# Redesigning a minibinder against a YopX domain protein

The target is a YopX protein domain-containing protein.

Target sequence: MRNMSKKTWKLRVWNHMTEMQKLDILLKHAKVPHTYGRRRPEMDRPDYQEYLPGGRLDGGEQIVAYDAAGNRIWDGIWCCGSYGFEQGLIEVMGTQLLGHDDVEGWLTARQVTKMWRCRNAAKNR

Starting binder sequence: MKLTREEVEDLHFEVFSEIYGNYLLKAKAKAKEAGNEKALKILDKIEKVLKKIFKAGRKAINKLYQ

Modelled complex:
């Protein structure tokens, strides 16, 4: 009666992670230089939580991706007002990720990672 | 420009979060409690505009710090 519980616990941990937390892990596995953190931890107040879907800090979270030289190339956000916030989904911006200078929202962590891999595969042919 | 990209992004998030959280969402909650469907329609339109302004701010910051 061993080890089956551990695999089940790992799947439960992954299934309870937010899309931003999943993206951080997927980028680590893909060896994409990035940072991940909360933008406005001081906005984590109970009176804001009453009015916001998901009960999360409205200052939100951001992942910033960098190239090998340390230049910022794209970001992903989940914050009050971002596209997909109410669904726990990611909004991204960056020409090197999207091929254009607008934003895209309502994205899962896997969708964002797939976009990046597709852009990198084309560059490395 | 003397502010860093991070400082400008923090200010942008702060301004938007105050308008969205303290004014828009509270107004929508009050209109919903009162059953005021006309007010809810107006507030939904305002919400769409606020999200477009937030996006425009993110794009402007990105261009400034390219």
């Amino acid at each position: 009666m061993r080890n089956m519980s551990k695999k089940t616990w790992k799947l439960r941990v992954w299934n309870h992670m937010t899309e931003m937390q999943k993206l951080d892990i997927l980028l680590k596995h893909a060896k994409v230089p990035h940072t991940y953190g909360r933008r406005r931890p001081e906005m984590d107040r109970p009176d804001y939580q009453e009015y916001l879907p998901g009960g999360r800090l409205d200052g939100g979270e951001q992942i910033v991706a960098y190239d090998a030289a340390g230049n910022r190339i794209w970001d992903g956000i989940w914050c009050c007002g971002s596209y997909g916030f109410e669904q726990g989904l990611i909004e991204v911006m960056g020409t090197q990720l999207l091929g254009h200078d607008d934003v895209e929202g309502w994205l899962t962590a896997r969708q964002v990672t797939k976009m990046w891999r597709c852009r990198n595969a084309a560059k490395n042919r | 420009m003397k502010l860093t990209r991070e400082e400008v992004e923090d200010l942008h998030f702060e301004v938007f979060s105050e308008i969205y959280g303290n004014y828009l969402l509270k107004a929508k909650a009050k209109a919903k409690e009162a059953g005021n469907e006309k007010a809810l329609k107006i507030l939904d339109k305002i919400e769409k505009v606020l999200k477009k302004i937030f996006k425009a701010g993110r794009k402007a910051i990105n261009k400034l710090y390219q």

All structures and effects on binding here are computed predictions, untested by experiment.

## 1. D10E and R58K

Binder D10 forms a salt bridge with target R39. Binder R58 pairs with target D75 and E91 while resting against I77 and M93. Together, D10E and R58K probably impair binding severely, so the starting binder remains the parent.

The model finds no reliable placement for this design. Lysine may be unable to span two carboxylates as arginine does, but the two changes are not tested separately here.

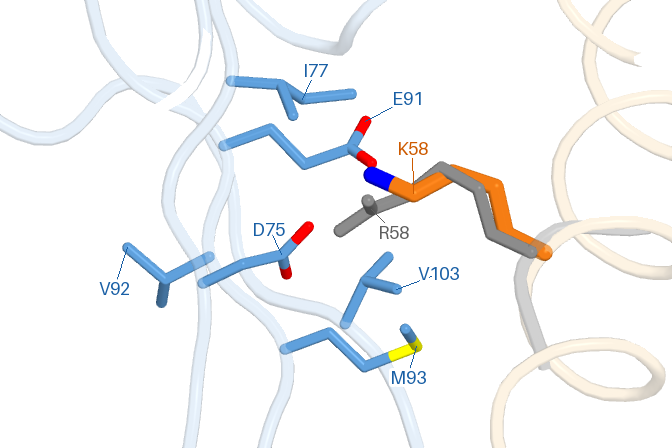
R58K overlaid on the parent's pose near target D75, I77, E91 and M93, with the old side chain gray, the new one orange and target residues blue. The close-ups each come from a single predicted structure, whose polar contacts are dashed; the text counts only contacts that most of the models share.

## 2. E6D and S17A

In the binder's first helix, E6 only grazes target R39, and S17 lies at the fringe of target M43, D58 and G59. With E6D and S17A, this is probably a better binder, and it becomes the parent.

D6 gains a salt bridge and a backbone hydrogen bond with target R39, while A17 still makes little contact. Binder F54 also reaches target G81, and E14 loses its packing against target R40. The shorter acid may suit R39, and alanine may steady the helix.

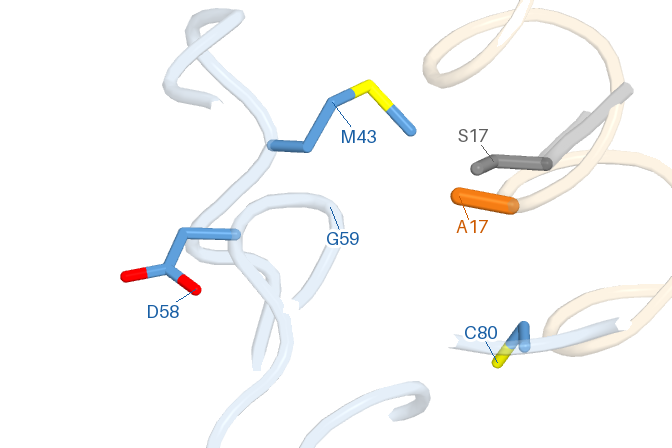
S17A beside target M43, D58, G59 and C80.

## 3. F13Q, Y20F and K48V

Binder F13 lies against target R39, I77 and C79. Binder Y20 covers target C80 and G81 and hydrogen-bonds to E86, while binder K48 has no lasting partner. Combining F13Q, Y20F and K48V likely disfavors complex formation strongly, and the parent is kept.

The binder docks differently. Q13 hydrogen-bonds to target R39 and touches G81, F20 moves to target W106, and V48 stays free. Losing the ring at position 13 may remove an anchor that this parent needs.

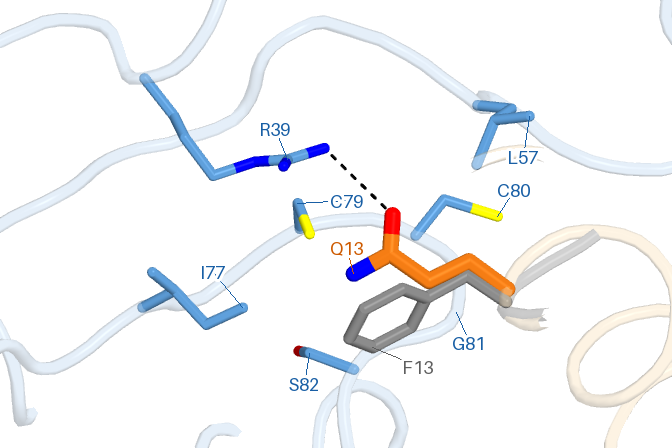
F13Q among target R39, I77, C79 and G81.

## 4. Y20F and K48V

This design makes only Y20F and K48V, removing the hydroxyl that bonds to target E86 and an unengaged lysine in the second helix. If the binder undergoes these changes, its complex is predicted to form more readily. Both are carried forward.

F20 stays on target C80 and G81, so the hydrogen bond appears dispensable, and binder F54 loses contact with target S82. These contacts do not explain the gain. The comparison with design 3 does isolate F13Q as the damaging change in that setting.

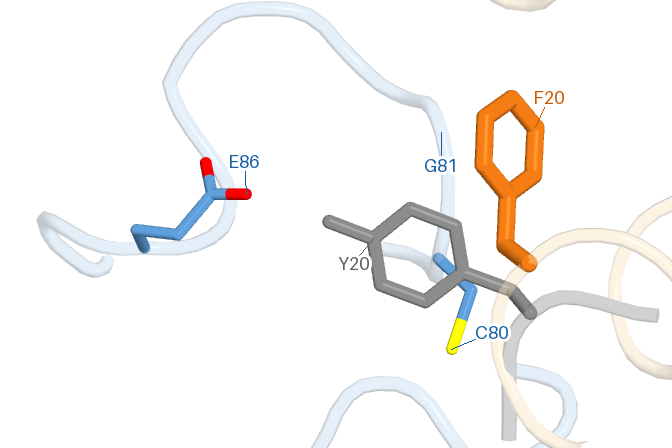
Y20F beside target C80, G81 and E86.

## 5. F13Q, E47D and F54H

Binder F13 and F54, one on each helix, both contact target I77 and C79, and binder E47 sits near the like-charged target E86. The variant with F13Q, E47D and F54H is predicted to bind more strongly than the parent, and replaces it.

H54 hydrogen-bonds to the backbone of target G81, Q13 touches target C79, and D47 remains near target E86. Binder D10 loses its bridge to target R39. The new hydrogen bond may make the ring at position 13 unnecessary, though no single change can be credited. A change that hurts in one setting can belong to an improvement in another.

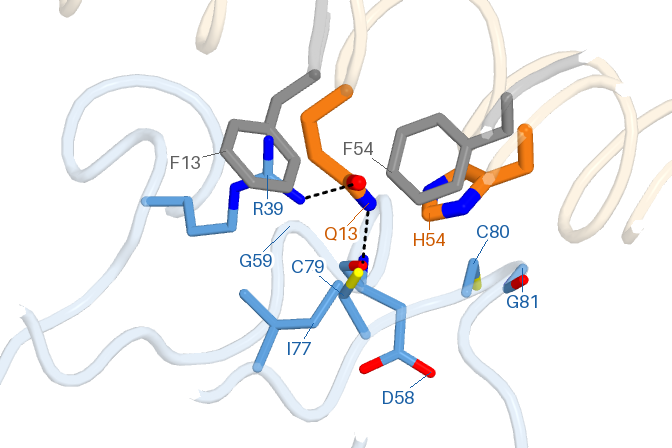
F54H and F13Q around target R39, I77, C79 and G81.

## 6. E9Q and D10Y

Binder E9 forms a salt bridge with target R72 and hydrogen bonds with R39 and Q62. Binder D10 now pairs with target R40. E9Q with D10Y probably weakens binding greatly, and neither is kept.

The binder adopts another pose in which neither new residue holds on to the target. Removing two neighboring negative charges plausibly releases the first helix from this arginine-rich patch.

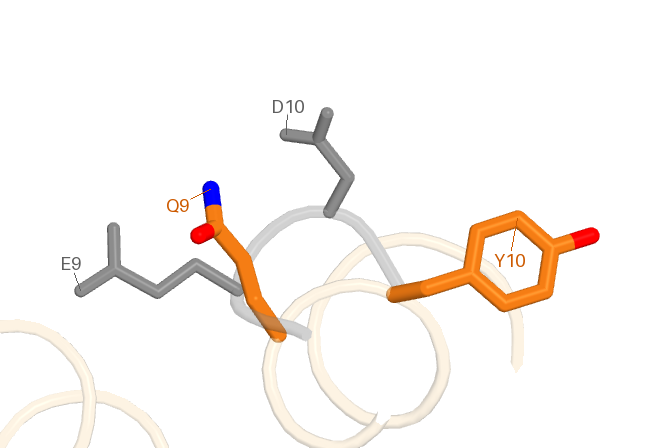
E9Q and D10Y, with no target residue near enough to be drawn.

## 7. Q13Y and A17S

Binder Q13 touches target C79, and A17 only brushes target C80. The pairing of Q13Y and A17S is probably neutral for binding, so the parent stays.

Y13 recovers the contacts with target R39 and I77 that phenylalanine had, S17 remains marginal, and binder D6, E9 and D10 gain interactions with target R39. Extra contacts alone do not ensure a better prediction.

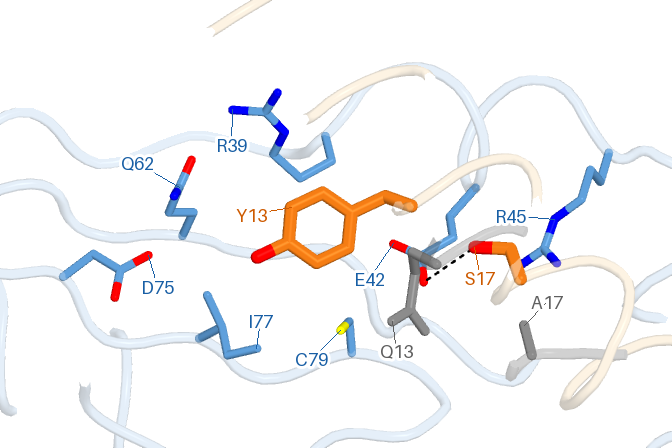
Q13Y and A17S with target R39, R45, I77 and C79.

## 8. E18D and Y23F

Neither E18 nor Y23, both in the binder's first helix, has a persistent target contact. E18D and Y23F likely leave complex formation about the same and are not adopted.

The new residues are equally unengaged, which may explain the tolerance. Binder D6, E9 and D10 again pick up interactions with target R39 without evident benefit.

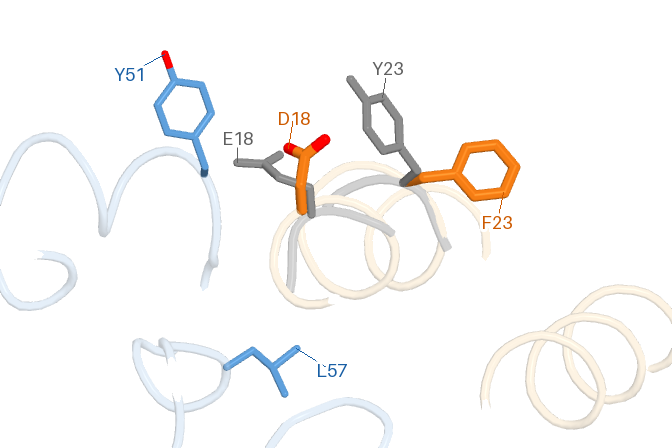
E18D and Y23F with target Y51 and L57.

## 9. R5K and H54W

Binder R5 lies against target R72 despite their shared charge, and H54 bonds to the backbone of target G81. If the binder takes on R5K and H54W, its complex is expected to form less readily. The parent stands.

K5 loses contact with the target. W54 spreads from target I77 and C79 to Y83 and hydrogen-bonds to E91, but the G81 bond disappears. Binder F20 also loses target C80, and K59 loses its bridge to target D102. The large ring may unsettle neighboring contacts, although R5K could share the blame.

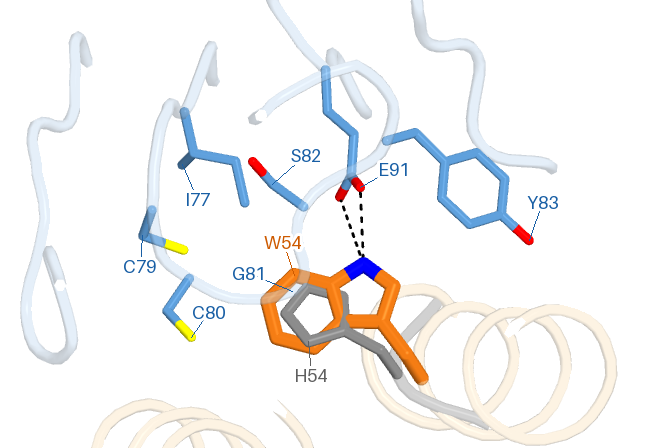
H54W among target I77, C79, G81, Y83 and E91.

## 10. Q13E, K51H and R58K

Binder Q13 touches target C79, K51 bridges to target E86 while lying along G81 and Y83, and R58 holds target D75 and E91. The variant with Q13E, K51H and R58K is a far weaker predicted binder than the parent and is set aside.

No dependable pose emerges. Adding an acid while altering two basic residues plausibly spoils the match to the target's carboxylates. R58K is shared with design 1, which casts suspicion on it without isolating it.

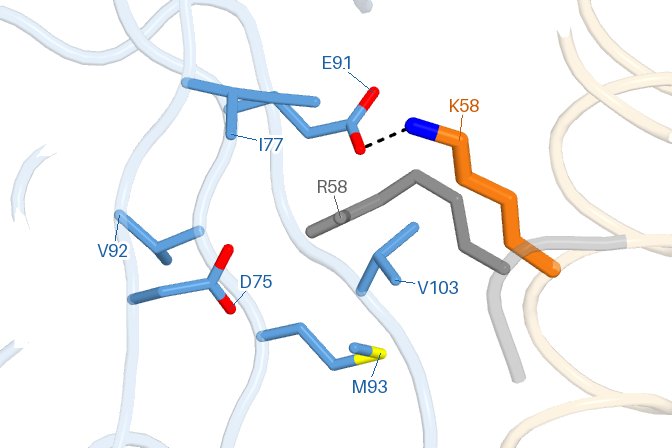
R58K near target D75, I77, E91 and M93.

## 11. R5E and E18R

Binder R5 contacts target R72, while binder E18 has no stable partner. Reversing both charges with R5E and E18R probably harms binding badly, and the parent is retained.

The binder cannot be placed with confidence, so contacts offer no explanation. An acid beside target R72 looks attractive, but it might repel the binder's own D6 and E9. The damage could equally come from R18.

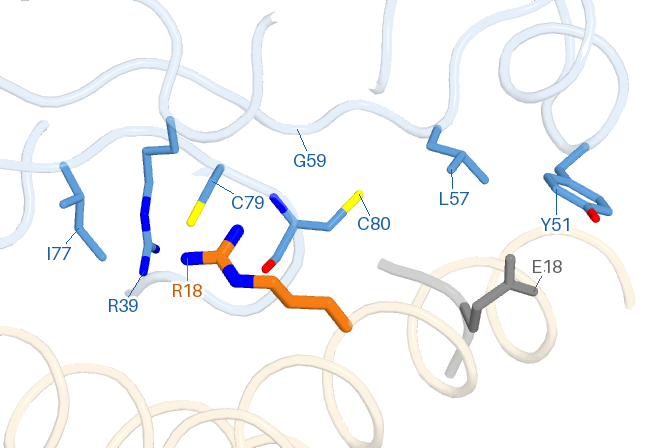
E18R overlaid on the parent's pose, with target R39, Y51, L57 and C80.

## 12. R5H and D10N

Binder R5 rests on target R72, and D10 pairs with target R40 close to the acidic E42. R5H with D10N is probably a neutral change for binding and is not carried forward.

H5 keeps the contact with target R72. N10 gives up the salt bridge but stays against target R40 and hydrogen-bonds to the backbone of R39. That bond, with less repulsion from target E42, may offset the lost charge pair.

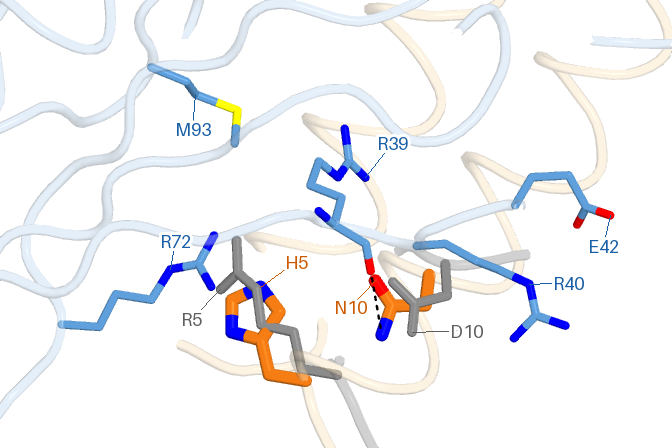
D10N and R5H with target R39, R40, E42 and R72.

## 13. L11E, A17F and G21V

Along the binder's first helix, L11 makes no regular contact, A17 skims target C80, and G21 skims target Y51 and C80. L11E, A17F and G21V together likely disfavor complex formation heavily, leaving the parent in place.

The model settles on no trustworthy pose. Small residues with few contacts may be what lets a helix approach closely, so bulk at 17 and 21 could obstruct docking. L11E might also disturb the binder itself.

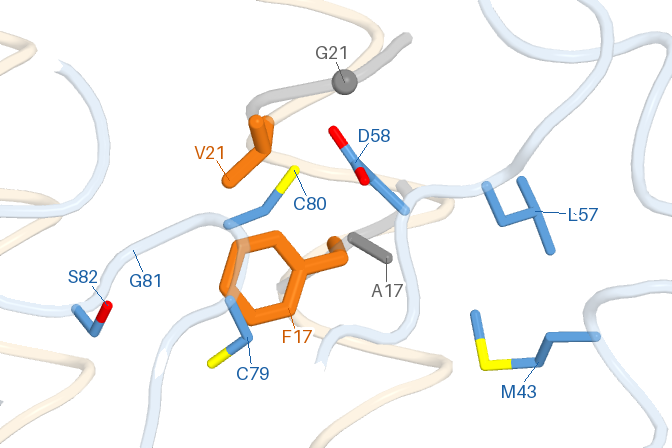
A17F and G21V overlaid on the parent's pose near target M43, L57, C80 and G81.

## 14. R5K and N62H

Binder R5 touches target R72, and N62, late in the second helix, touches target M93. If the binder undergoes R5K and N62H, the complex is predicted to form less readily, so both are dropped.

Both new residues keep those partners, and binder D6 and E9 gain bridges to target R39, leaving the loss unexplained. R5K also appears in design 9, but is never tested alone.

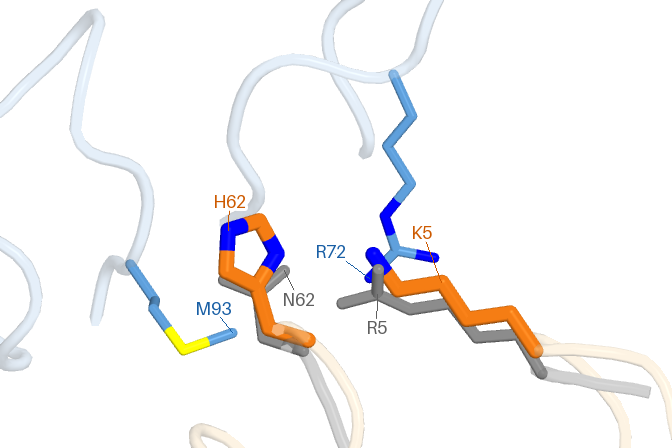
R5K and N62H with target R72 and M93.

## 15. R5Q and H54Y

In the parent, R5 sits against target R72 and H54 hydrogen-bonds to target G81. The variant with R5Q and H54Y is computed to be a much weaker binder, and the parent remains.

Q5 still touches target R72. Y54 covers target I77, C79 and G81 without the backbone bond. Binder D6 gains a bridge to target R72, while D10 loses its packing on target R40. As in design 9, trading histidine's hydrogen bond for a larger ring may be costly, though position 5 changes in both.

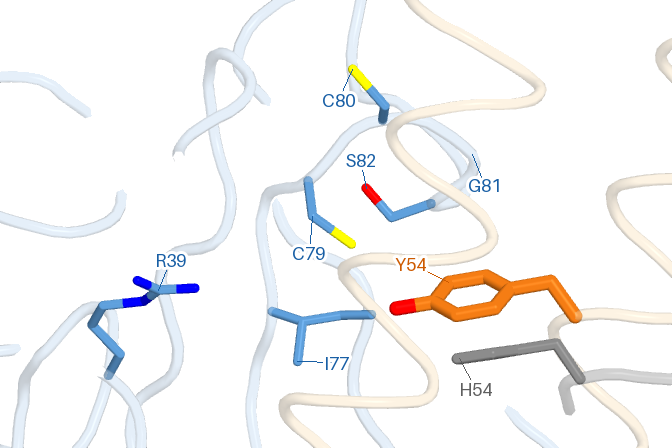
H54Y beside target I77, C79 and G81.

## 16. E14M and G21F

Binder E14 lightly touches target R40, M43 and Y48, and G21 just reaches target Y51 and C80. E14M with G21F probably impairs binding sharply, and neither is adopted.

M14 only grazes target R40. The pose shifts, and F21 takes over target C80 and G81 from binder F20. This displacement suggests, in line with design 13, that position 21 needs to stay small.

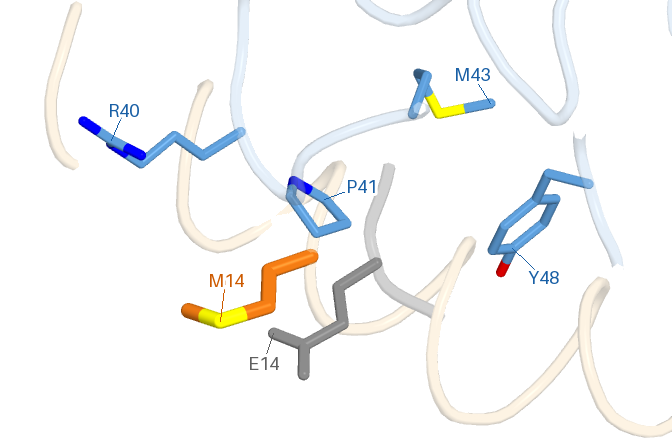
E14M near target R40, P41, M43 and Y48.

## 17. D10E and E18L

Binder D10 forms a salt bridge with target R40, while binder E18 is unengaged. D10E with E18L is probably neutral for binding, and the parent is unchanged.

E10 merely brushes target R39, and L18 finds no partner. As in design 12, the bridge at position 10 seems expendable. Tolerance of D10E also points toward R58K as the problem in design 1, although the parents differ.

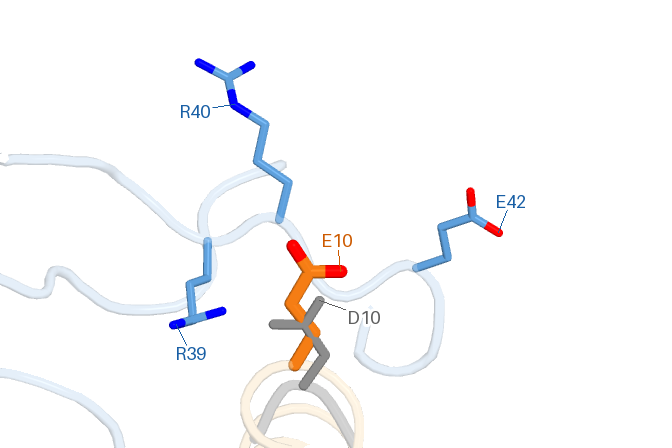
D10E beside target R39, R40 and E42.

## What the predictions favor

The best design overall is design 5, which carries E6D, F13Q, S17A, Y20F, E47D, K48V and F54H. It is predicted to bind far better than the starting binder, with a confidently modeled interface.

Final binder sequence: MKLTRDEVEDLHQEVFAEIFGNYLLKAKAKAKEAGNEKALKILDKIDVVLKKIHKAGRKAINKLYQ

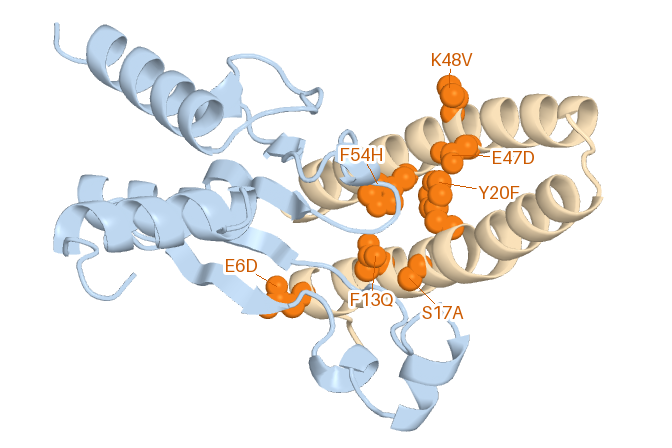
The final complex, with the target pale blue, the binder pale orange and side chains that differ from the start as orange spheres.

The predictions favor a second helix whose basic residues meet the target's acids: K51 with target E86, K55 and K59 with target D102, and R58 with target D75 and E91. Their long side chains also provide packing, and binder N62 joins R58 against target M93. At the target's C79 to G81 loop, the favored combination is phenylalanine at binder position 20 and a hydrogen-bonding histidine at 54. In that setting, position 13 accepts glutamine or tyrosine.

Near the target's arginines, the favored binder has aspartate at 6 and glutamate at 9, with arginine or histidine at 5. Position 10 tolerates asparagine or glutamate, and 18 tolerates aspartate or leucine.

Because the changes come in groups, the cautions are inferences. The predictions argue against lysine at binder position 5 or 58, tryptophan or tyrosine at 54, neutralizing 9 and 10 together, reversing the charges at 5 and 18 together, and replacing the small residues at 17 and 21 with bulky ones.